Mutations at the interface between a nanobody and a DUF6916 domain

The starting design was a 115-residue nanobody, modelled with its three CDR loops and part of its framework against a DUF6916 domain-containing protein from an unclassified Oceanicaulis. All structures and binding effects described here were computed, and none was measured. Residues are numbered sequentially along each chain, without an antibody numbering scheme.

Target sequence: MKPIENLTVDDFKPLVGQNFTLAHNHTLVLKEIDTRDAPHPDFRAPFSLIFSGPEALKLADVVPVQHDAIGELELMVHRIASPKGAQFEIVFN

Starting nanobody: EVQLVESGGGLVQTGDSLRLSCAASGSEFGETIEAWFRQAPGKQRELVARVNFGDETRYADFAKVRFTISRDTAKQTVYLQMSSLRPEDTAVYYCAVMVIAVAYWGQGTQVTVSS

Backbone model:
């Protein structure tokens, strides 16, 4: 199990399309990963995990995020604007 | 180690503009994600806007036309420019620095928009 600070986009790429459990009782689907160039070569490149989920769900807090490949981590999740319905972002910087 | 000081809140009228500021004490701005959140009485906290490396921004639906987040890394300050304010924008506005899964919060600044 990797520490949070050592996770990279490669740990999540194979999980696109799969279900994650957020806040112990919500199933969300990892839809895409947005990446950016690292601001300095010595830093991990920042990336965002973009989930789809229920229209009524409102998250803006640190919650448990679970998937068999990563275990359970406490991650900041917030809802973002999307023309495609309810989407949620976790930002790794 | 990161301390955040918000300013610029207050009582304004519908249609006014207001600029919130958040200054960091510490050396970490520019390598982190800065954000504004808000919480109105009886409601859940919600993202207003965040800025990432390279000054890429994302907004909540309610904010993306009327509000602008910006950052001055030389001053270690993040701003929220709010325009065309409405009574439903009344809330405590929180500055946050997000480092992966960890959020560091300011104390909040009250914005009250009267009709």
């Amino acid at each position: 199990m990797k520490p949070i600070e050592n996770l990279t986009v490669d740990d999540f790429k194979p999980l696109v399309g799969q279900n994650f459990t957020l806040a112990h009782n919500h199933t969300l689907v990892l839809k895409e990963i947005d990446t950016r160039d690292a601001p300095h070569p010595d830093f991990r490149a920042p990336f965002s995990l973009i989930f789809s989920g229920p229209e009524a769900l409102k998250l803006a807090d640190v919650v448990p995020v679970q998937h068999d490949a990563i275990g359970e981590l406490e991650l900041m999740v917030h809802r973002i604007a999307s023309p495609k319905g309810a989407q949620f972002e976790i930002v790794f910087n | 180690e990161v301390q955040l000081v918000e300013s610029g809140g207050g009582l304004v009228q519908t249609g006014d503009s207001l600029r919130l500021s958040c200054a960091a004490s510490g050396s970490e701005f520019g390598e982190t994600i800065e954000a504004w959140f808000r919480q109105a009485p009886g409601k859940q906290r919600e993202l207003v806007a965040r800025v990432n490396f390279g000054d890429e921004t994302r907004y909540a639906d309610f904010a993306k036309v009327r509000f602008t987040i910006s950052r001055d890394t030389a001053k270690q300050t993040v701003y929220l420019q709010m325009s065309s304010l409405r009574p439903e924008d009344t809330a405590v506005y929180y500055c946050a620095v997000m480092v992966i899964a960890v959020a560091y919060w300011g104390q909040g600044t009250q914005v009250t928009v009267s009709s």

Framework residues F37, L47 and W105, with M98 of CDR3, covered the target strand carrying M76 and H78, while framework R45 paired with target D61. In CDR2, R50 formed a salt bridge with target E89, and R58 with target D34 and E89. CDR1 and CDR3 lay beside the target's C-terminal N93. A script chose the mutations, and each mutant was built on and compared with the best design so far, called the template.

The modelled complex suggested that I33->T + E56->D + R58->D left binding about the same. T33 traded packing on target V91 and N93 for a hydrogen bond to N93, the shorter D56 lost the salt bridge to target R36, and D58 made no steady contact. New packing elsewhere, including binder Q44 on target K58, may have compensated. The template was kept.

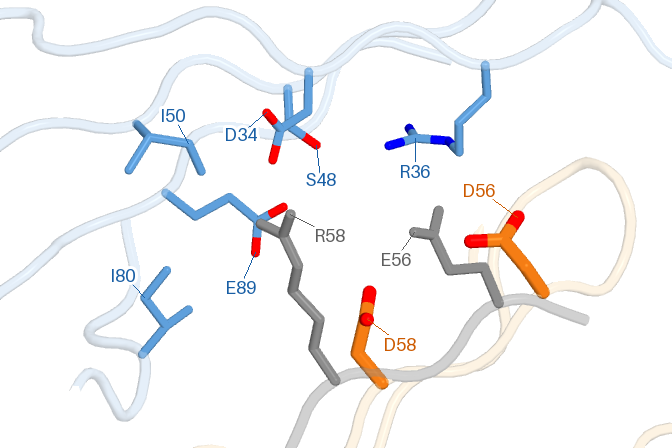
R58->D and E56->D near target D34, R36 and E89, with old side chains in gray, new ones in orange and target residues in blue. Dashes in these pictures mark polar contacts in a single prediction; the text goes by what most predictions agree on, which may be fewer bonds.

Following T32->L + V99->D, the complex showed impaired predicted binding. Both original residues only grazed target N93, and the mutant could not be placed reliably, so the contacts offered little explanation.

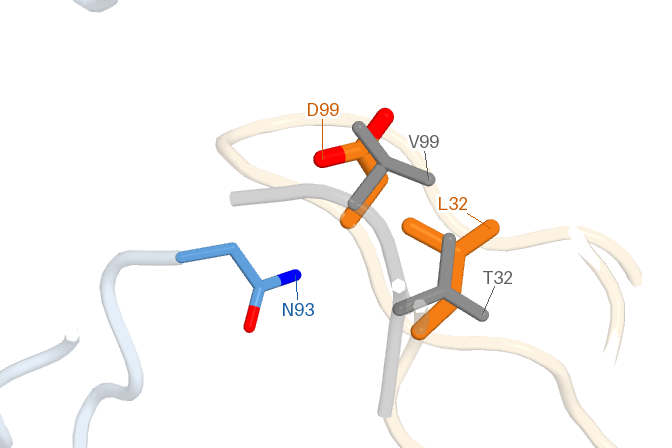
V99->D and T32->L beside target N93.

With F53->Y + R58->S + V99->T, the nanobody was expected to bind worse. F53 had rested on target P39 and P46, and R58 had supplied salt bridges, but the new pose was uncertain. Since the first mutant had tolerated losing R58, those bridges alone were an unconvincing explanation.

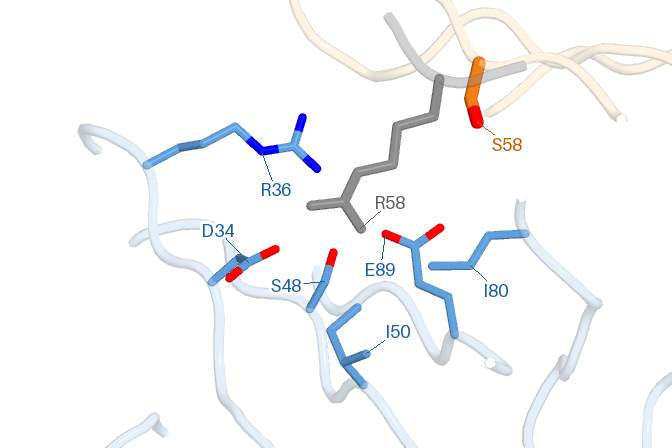
R58->S among target D34, R36, I80 and E89.

For E31->D + I33->A + F53->H, predicted binding moved upward. D31 left target F43 and A33 only brushed target V91 and N93, while H53 preserved the packing on the two prolines. In CDR3, A101 gained a backbone hydrogen bond with target M76 and packed on target F92, and A103 reached M76. Smaller side chains may have let the loop settle closer, though no single mutation could be credited. This mutant became the template.

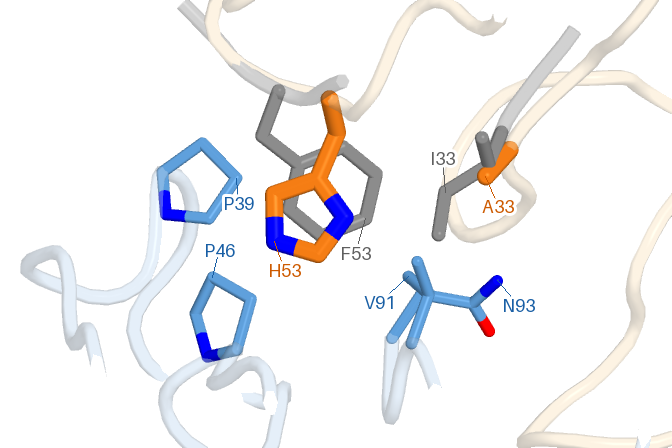
F53->H and I33->A with target P39, P46, V91 and N93.

For the A101->P mutant, computed binding strength shrank sharply, and no dependable pose emerged. A101 had packed on target L75 and F92 and bonded to the backbone of target M76. Proline lacks an amide hydrogen and restricts the backbone, which probably suited such close main-chain pairing poorly.

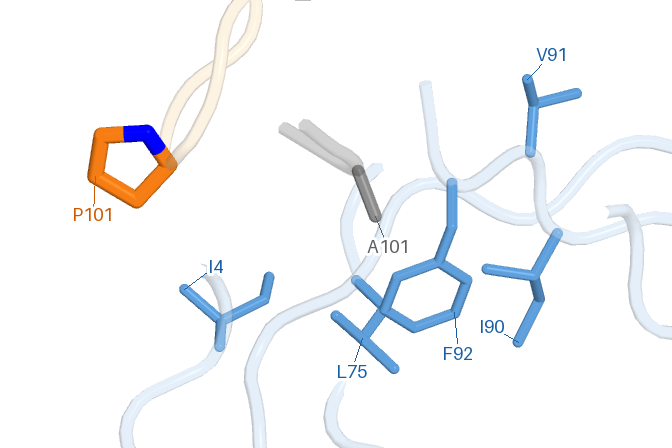
A101->P, laid onto the template's pose, near target L75, V91 and F92.

The predicted verdict on A103->W was strongly unfavorable. Alanine had fitted against target M76, and the much larger indole may have found no room there, although the model was too uncertain to show this.

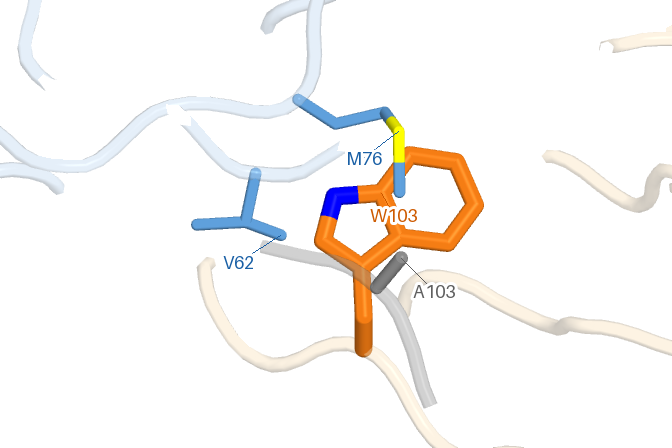
A103->W beside target V62 and M76.

Modelling suggested that A33->V + R50->F + A101->S loosened binding greatly, leaving the pose unresolved. Phenylalanine could not reproduce the salt bridge from R50 to target E89, and serine put a hydroxyl where A101 had met hydrophobic side chains. Either change, or the added bulk at position 33, could have contributed.

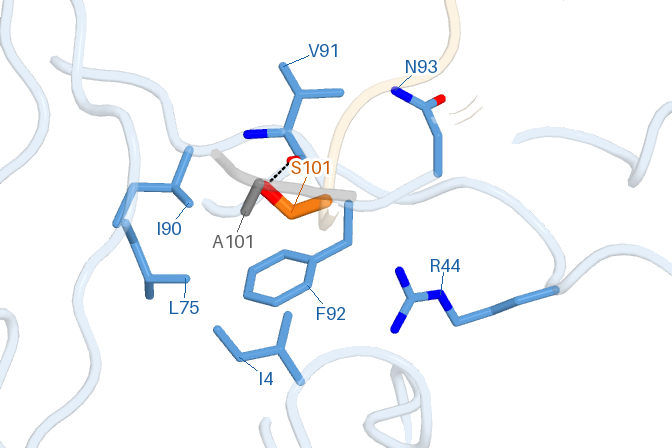
A101->S among target I4, L75, V91 and F92.

Following R50->W alone, predicted binding was severely impaired, again without a reliable pose. Arginine had both paired with target E89 and packed on target V91. The result suggested that a bulky, neutral ring was a poor substitute for a flexible, positive side chain here.

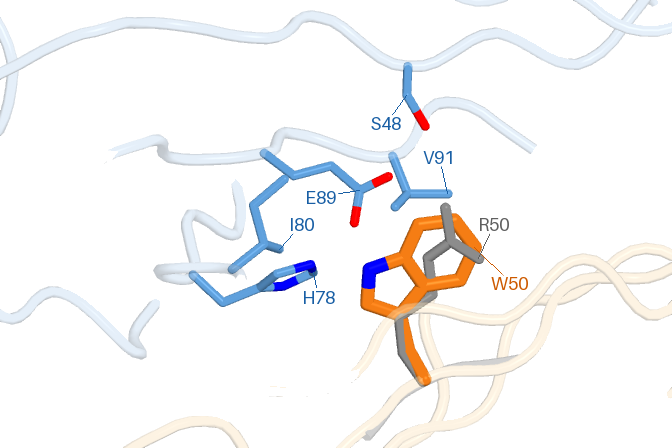
R50->W, laid onto the template's pose, near target H78, E89 and V91.

With R58->H + I100->L + A103->M, the nanobody was expected to bind far worse. The mutations shortened the partner of target D34 and E89, reshaped the side chain on target I4 and E5, and enlarged the one on target M76. Their effects could not be separated, and the mutant's placement was doubtful.

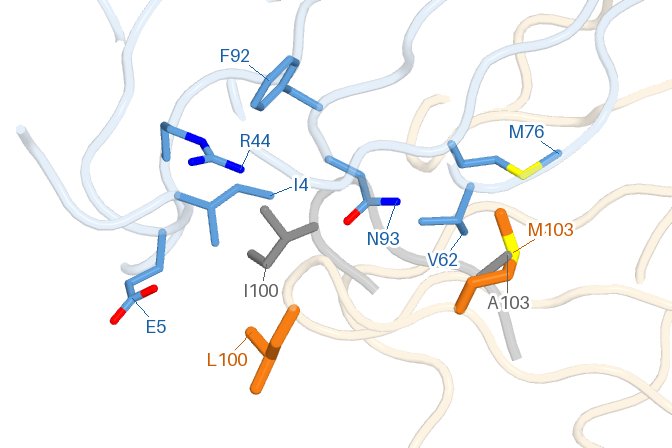
I100->L and A103->M, laid onto the template's pose, near target I4, E5 and M76.

For D31->V + R58->K + A101->P, predicted binding moved steeply downward, with no trustworthy pose. D31 had hardly touched the target, and lysine preserved the charge at position 58. The proline, already damaging on its own, was the likeliest cause.

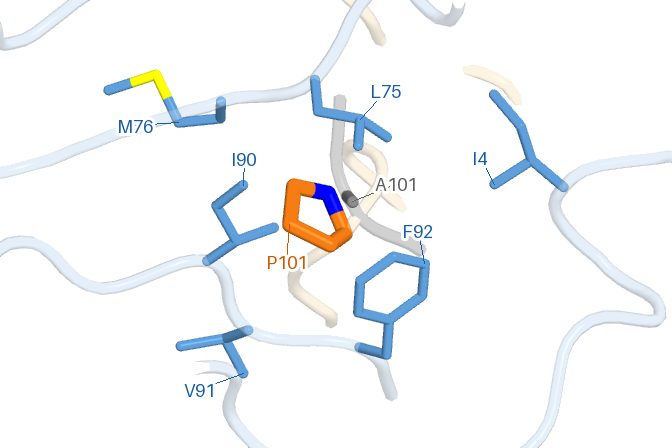
A101->P near target L75, M76 and F92.

For the D31->Y + I100->W mutant, computed binding strength grew. Y31 packed on target P39 and F43, which aspartate had not reached. W100 lay against target E5, R44 and N93 and retained a backbone hydrogen bond to N93. Both rings offered broad surfaces for packing, so the gain could have come from either. The pair was carried into the template.

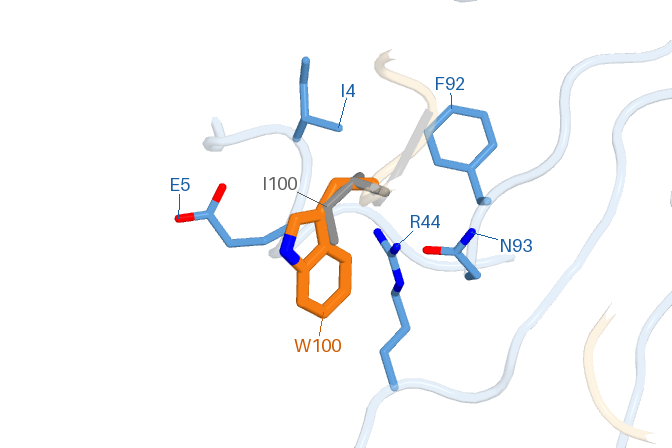
I100->W among target I4, E5, R44 and N93.

The predicted verdict on A101->G was favorable. Glycine gave up packing on target F92 but kept the backbone bond with target M76 and added one with target V91. Neighboring W100 gained hydrogen bonds to the backbone of target I4 and L7, although its packing on E5 and the bond from binder M98 to target N93 were lost. Removing the methyl group apparently allowed a closer main-chain fit, consistent with the proline and serine results. G101 joined the template.

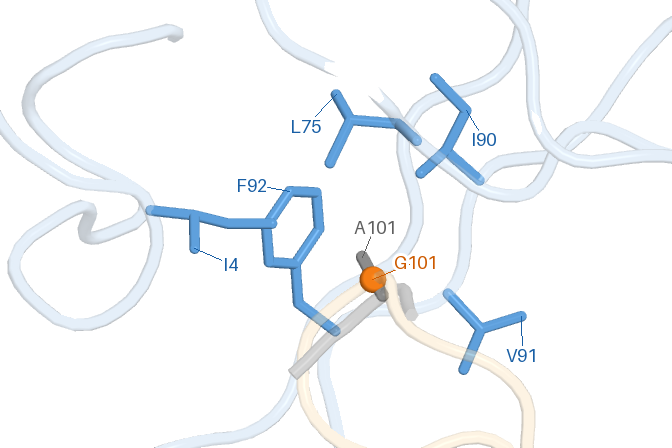
A101->G near target I4, L75, V91 and F92.

The model suggested that Y31->L + M98->F + A103->V weakened binding greatly, and it yielded no credible pose. The mutant removed the ring from target P39 and F43, stiffened the side chain on target H78, and added bulk at target M76. Crowding was plausible, but no one mutation could be blamed.

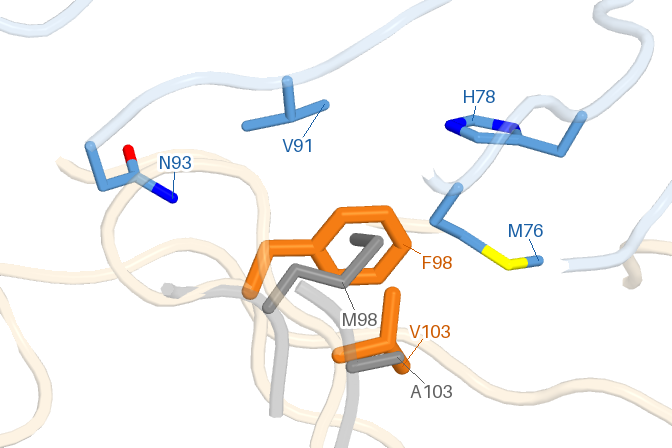
M98->F and A103->V near target M76, H78 and V91.

Following A33->V + R58->L, the complex showed much poorer predicted binding, and the nanobody shifted. V33 packed on target V91 instead of N93, while L58 kept contact with target I80 but lost the salt bridges to D34 and E89. Binder Y59 and D61 also left target A81, and binder L47 left target H78. The disturbance thus spread beyond the mutated sites.

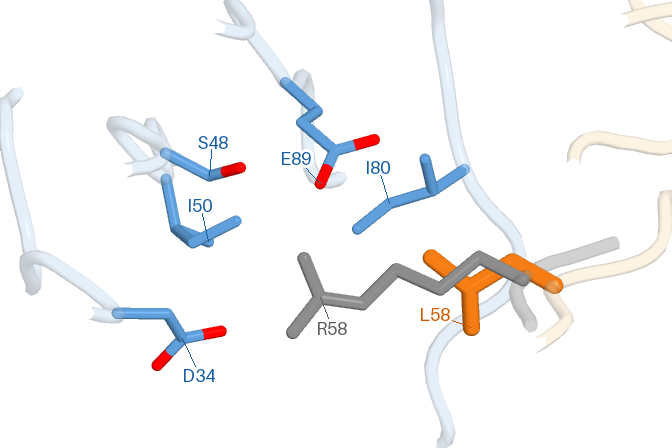
R58->L among target D34, I80 and E89.

With M98->E, the nanobody was expected to bind far worse, and its position became uncertain. Methionine had packed on target H78, near the hydrophobic M76 and V91. The likely cost was that of burying a carboxylate in this largely nonpolar patch.

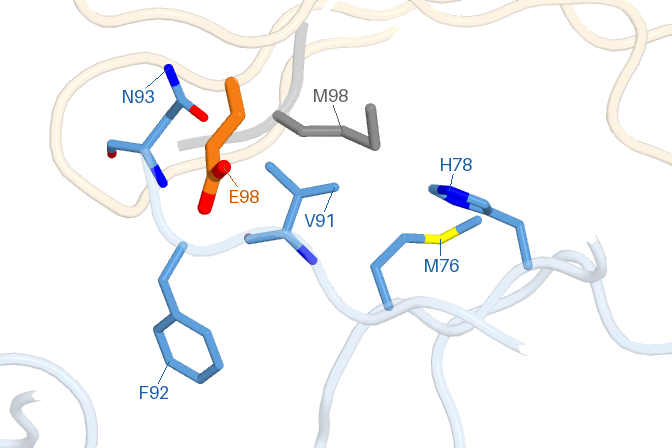
M98->E, laid onto the template's pose, near target M76, H78 and V91.

For Y31->T + A33->S + R58->Q, predicted binding fell a long way. Small or neutral polar residues replaced the ring on target P39 and F43, the methyl group on target N93, and the charge facing target D34 and E89. Without a reliable pose, these possible losses could not be weighed.

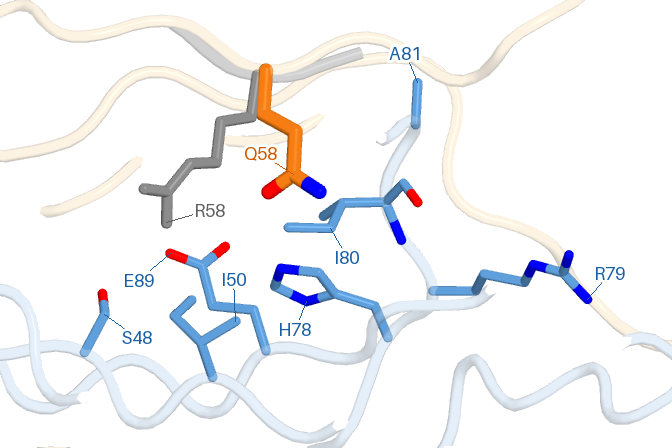
R58->Q, laid onto the template's pose, near target I80, A81 and E89.

For the G54->D mutant, computed binding strength grew markedly. Like glycine, D54 barely reached target R36, but adjacent H53 now packed on R36 and hydrogen-bonded to the backbone of target D37. Binder R50 also came close to the like-charged R36. The aspartate may have offset this positive charge or reshaped CDR2, since its own contacts did not explain the gain. It was adopted into the template.

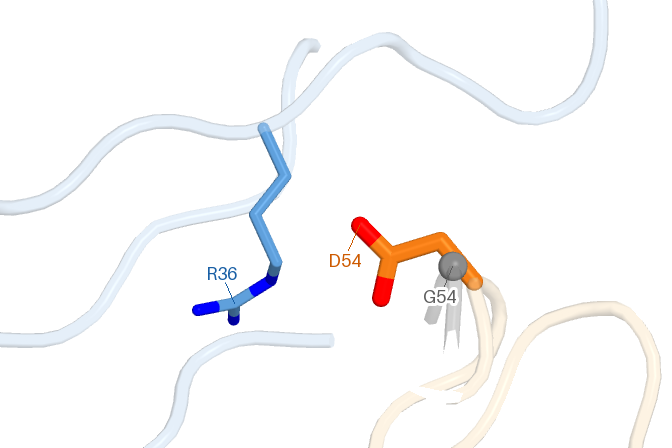
G54->D beside target R36.

The predicted verdict on H53->F was unfavorable. Phenylalanine still packed on target R36, P39 and P46, but could not form histidine's hydrogen bonds to target N93 and the backbone of D37. New salt bridges from binder D54 and E56 to R36 did not make up the difference, suggesting that the site preferred a ring with polar atoms. H53 was retained.

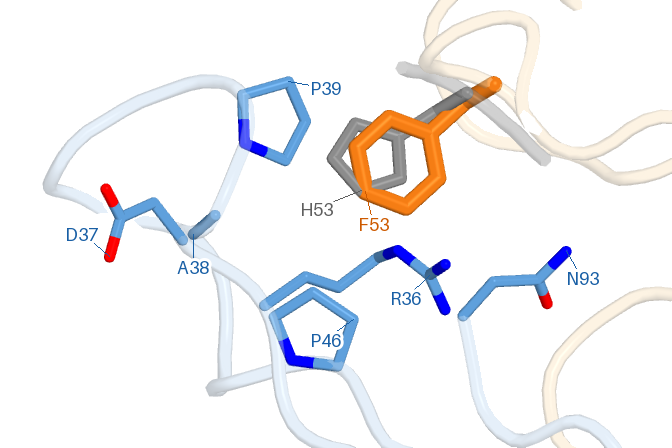
H53->F among target R36, D37, P39, P46 and N93.

The best design overall therefore carried E31->Y + I33->A + F53->H + G54->D + I100->W + A101->G. Its interface was modelled with confidence, and it was predicted to bind far better than the starting nanobody.

Final nanobody: EVQLVESGGGLVQTGDSLRLSCAASGSEFGYTAEAWFRQAPGKQRELVARVNHDDETRYADFAKVRFTISRDTAKQTVYLQMSSLRPEDTAVYYCAVMVWGVAYWGQGTQVTVSS

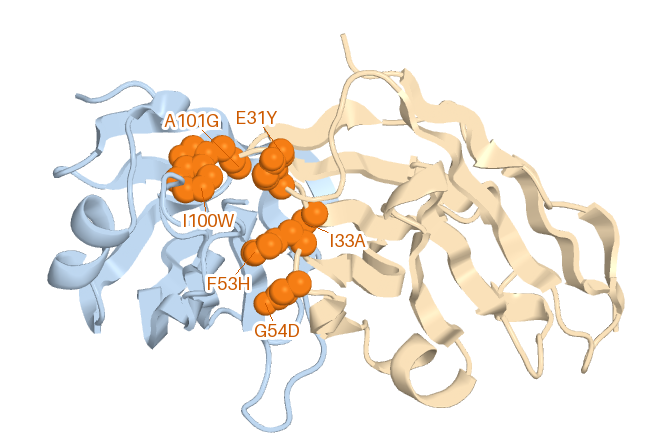
The whole final complex, with the target in pale blue, the nanobody in pale orange and side chains that differ from the start as orange spheres.

Overall, the predictions favored a binder whose CDR3 lay close against the target's strands. This meant glycine at binder position 101, pairing with the backbone of target M76 and V91, alongside a small A103 and an uncharged M98. Tryptophan at 100 filled the site lined by target I4, R44, F47, F92 and N93, and tyrosine at 31 covered target P39 and F43, although these two were only introduced together. Alanine at 33 likewise arrived in combination.

In CDR2, the predictions favored a hydrogen-bonding histidine at 53, aspartate at 54 near target R36, and arginine at 50 facing target E89. Arginine at 58 was the safest choice, though one mutant tolerated its loss. The framework contacts from F37, R45, L47 and W105 were present in both the starting and final designs, but these residues were never mutated. The clearest things to avoid were proline at 101, a bulky side chain at 103, a negative charge at 98 and an aromatic replacement for R50.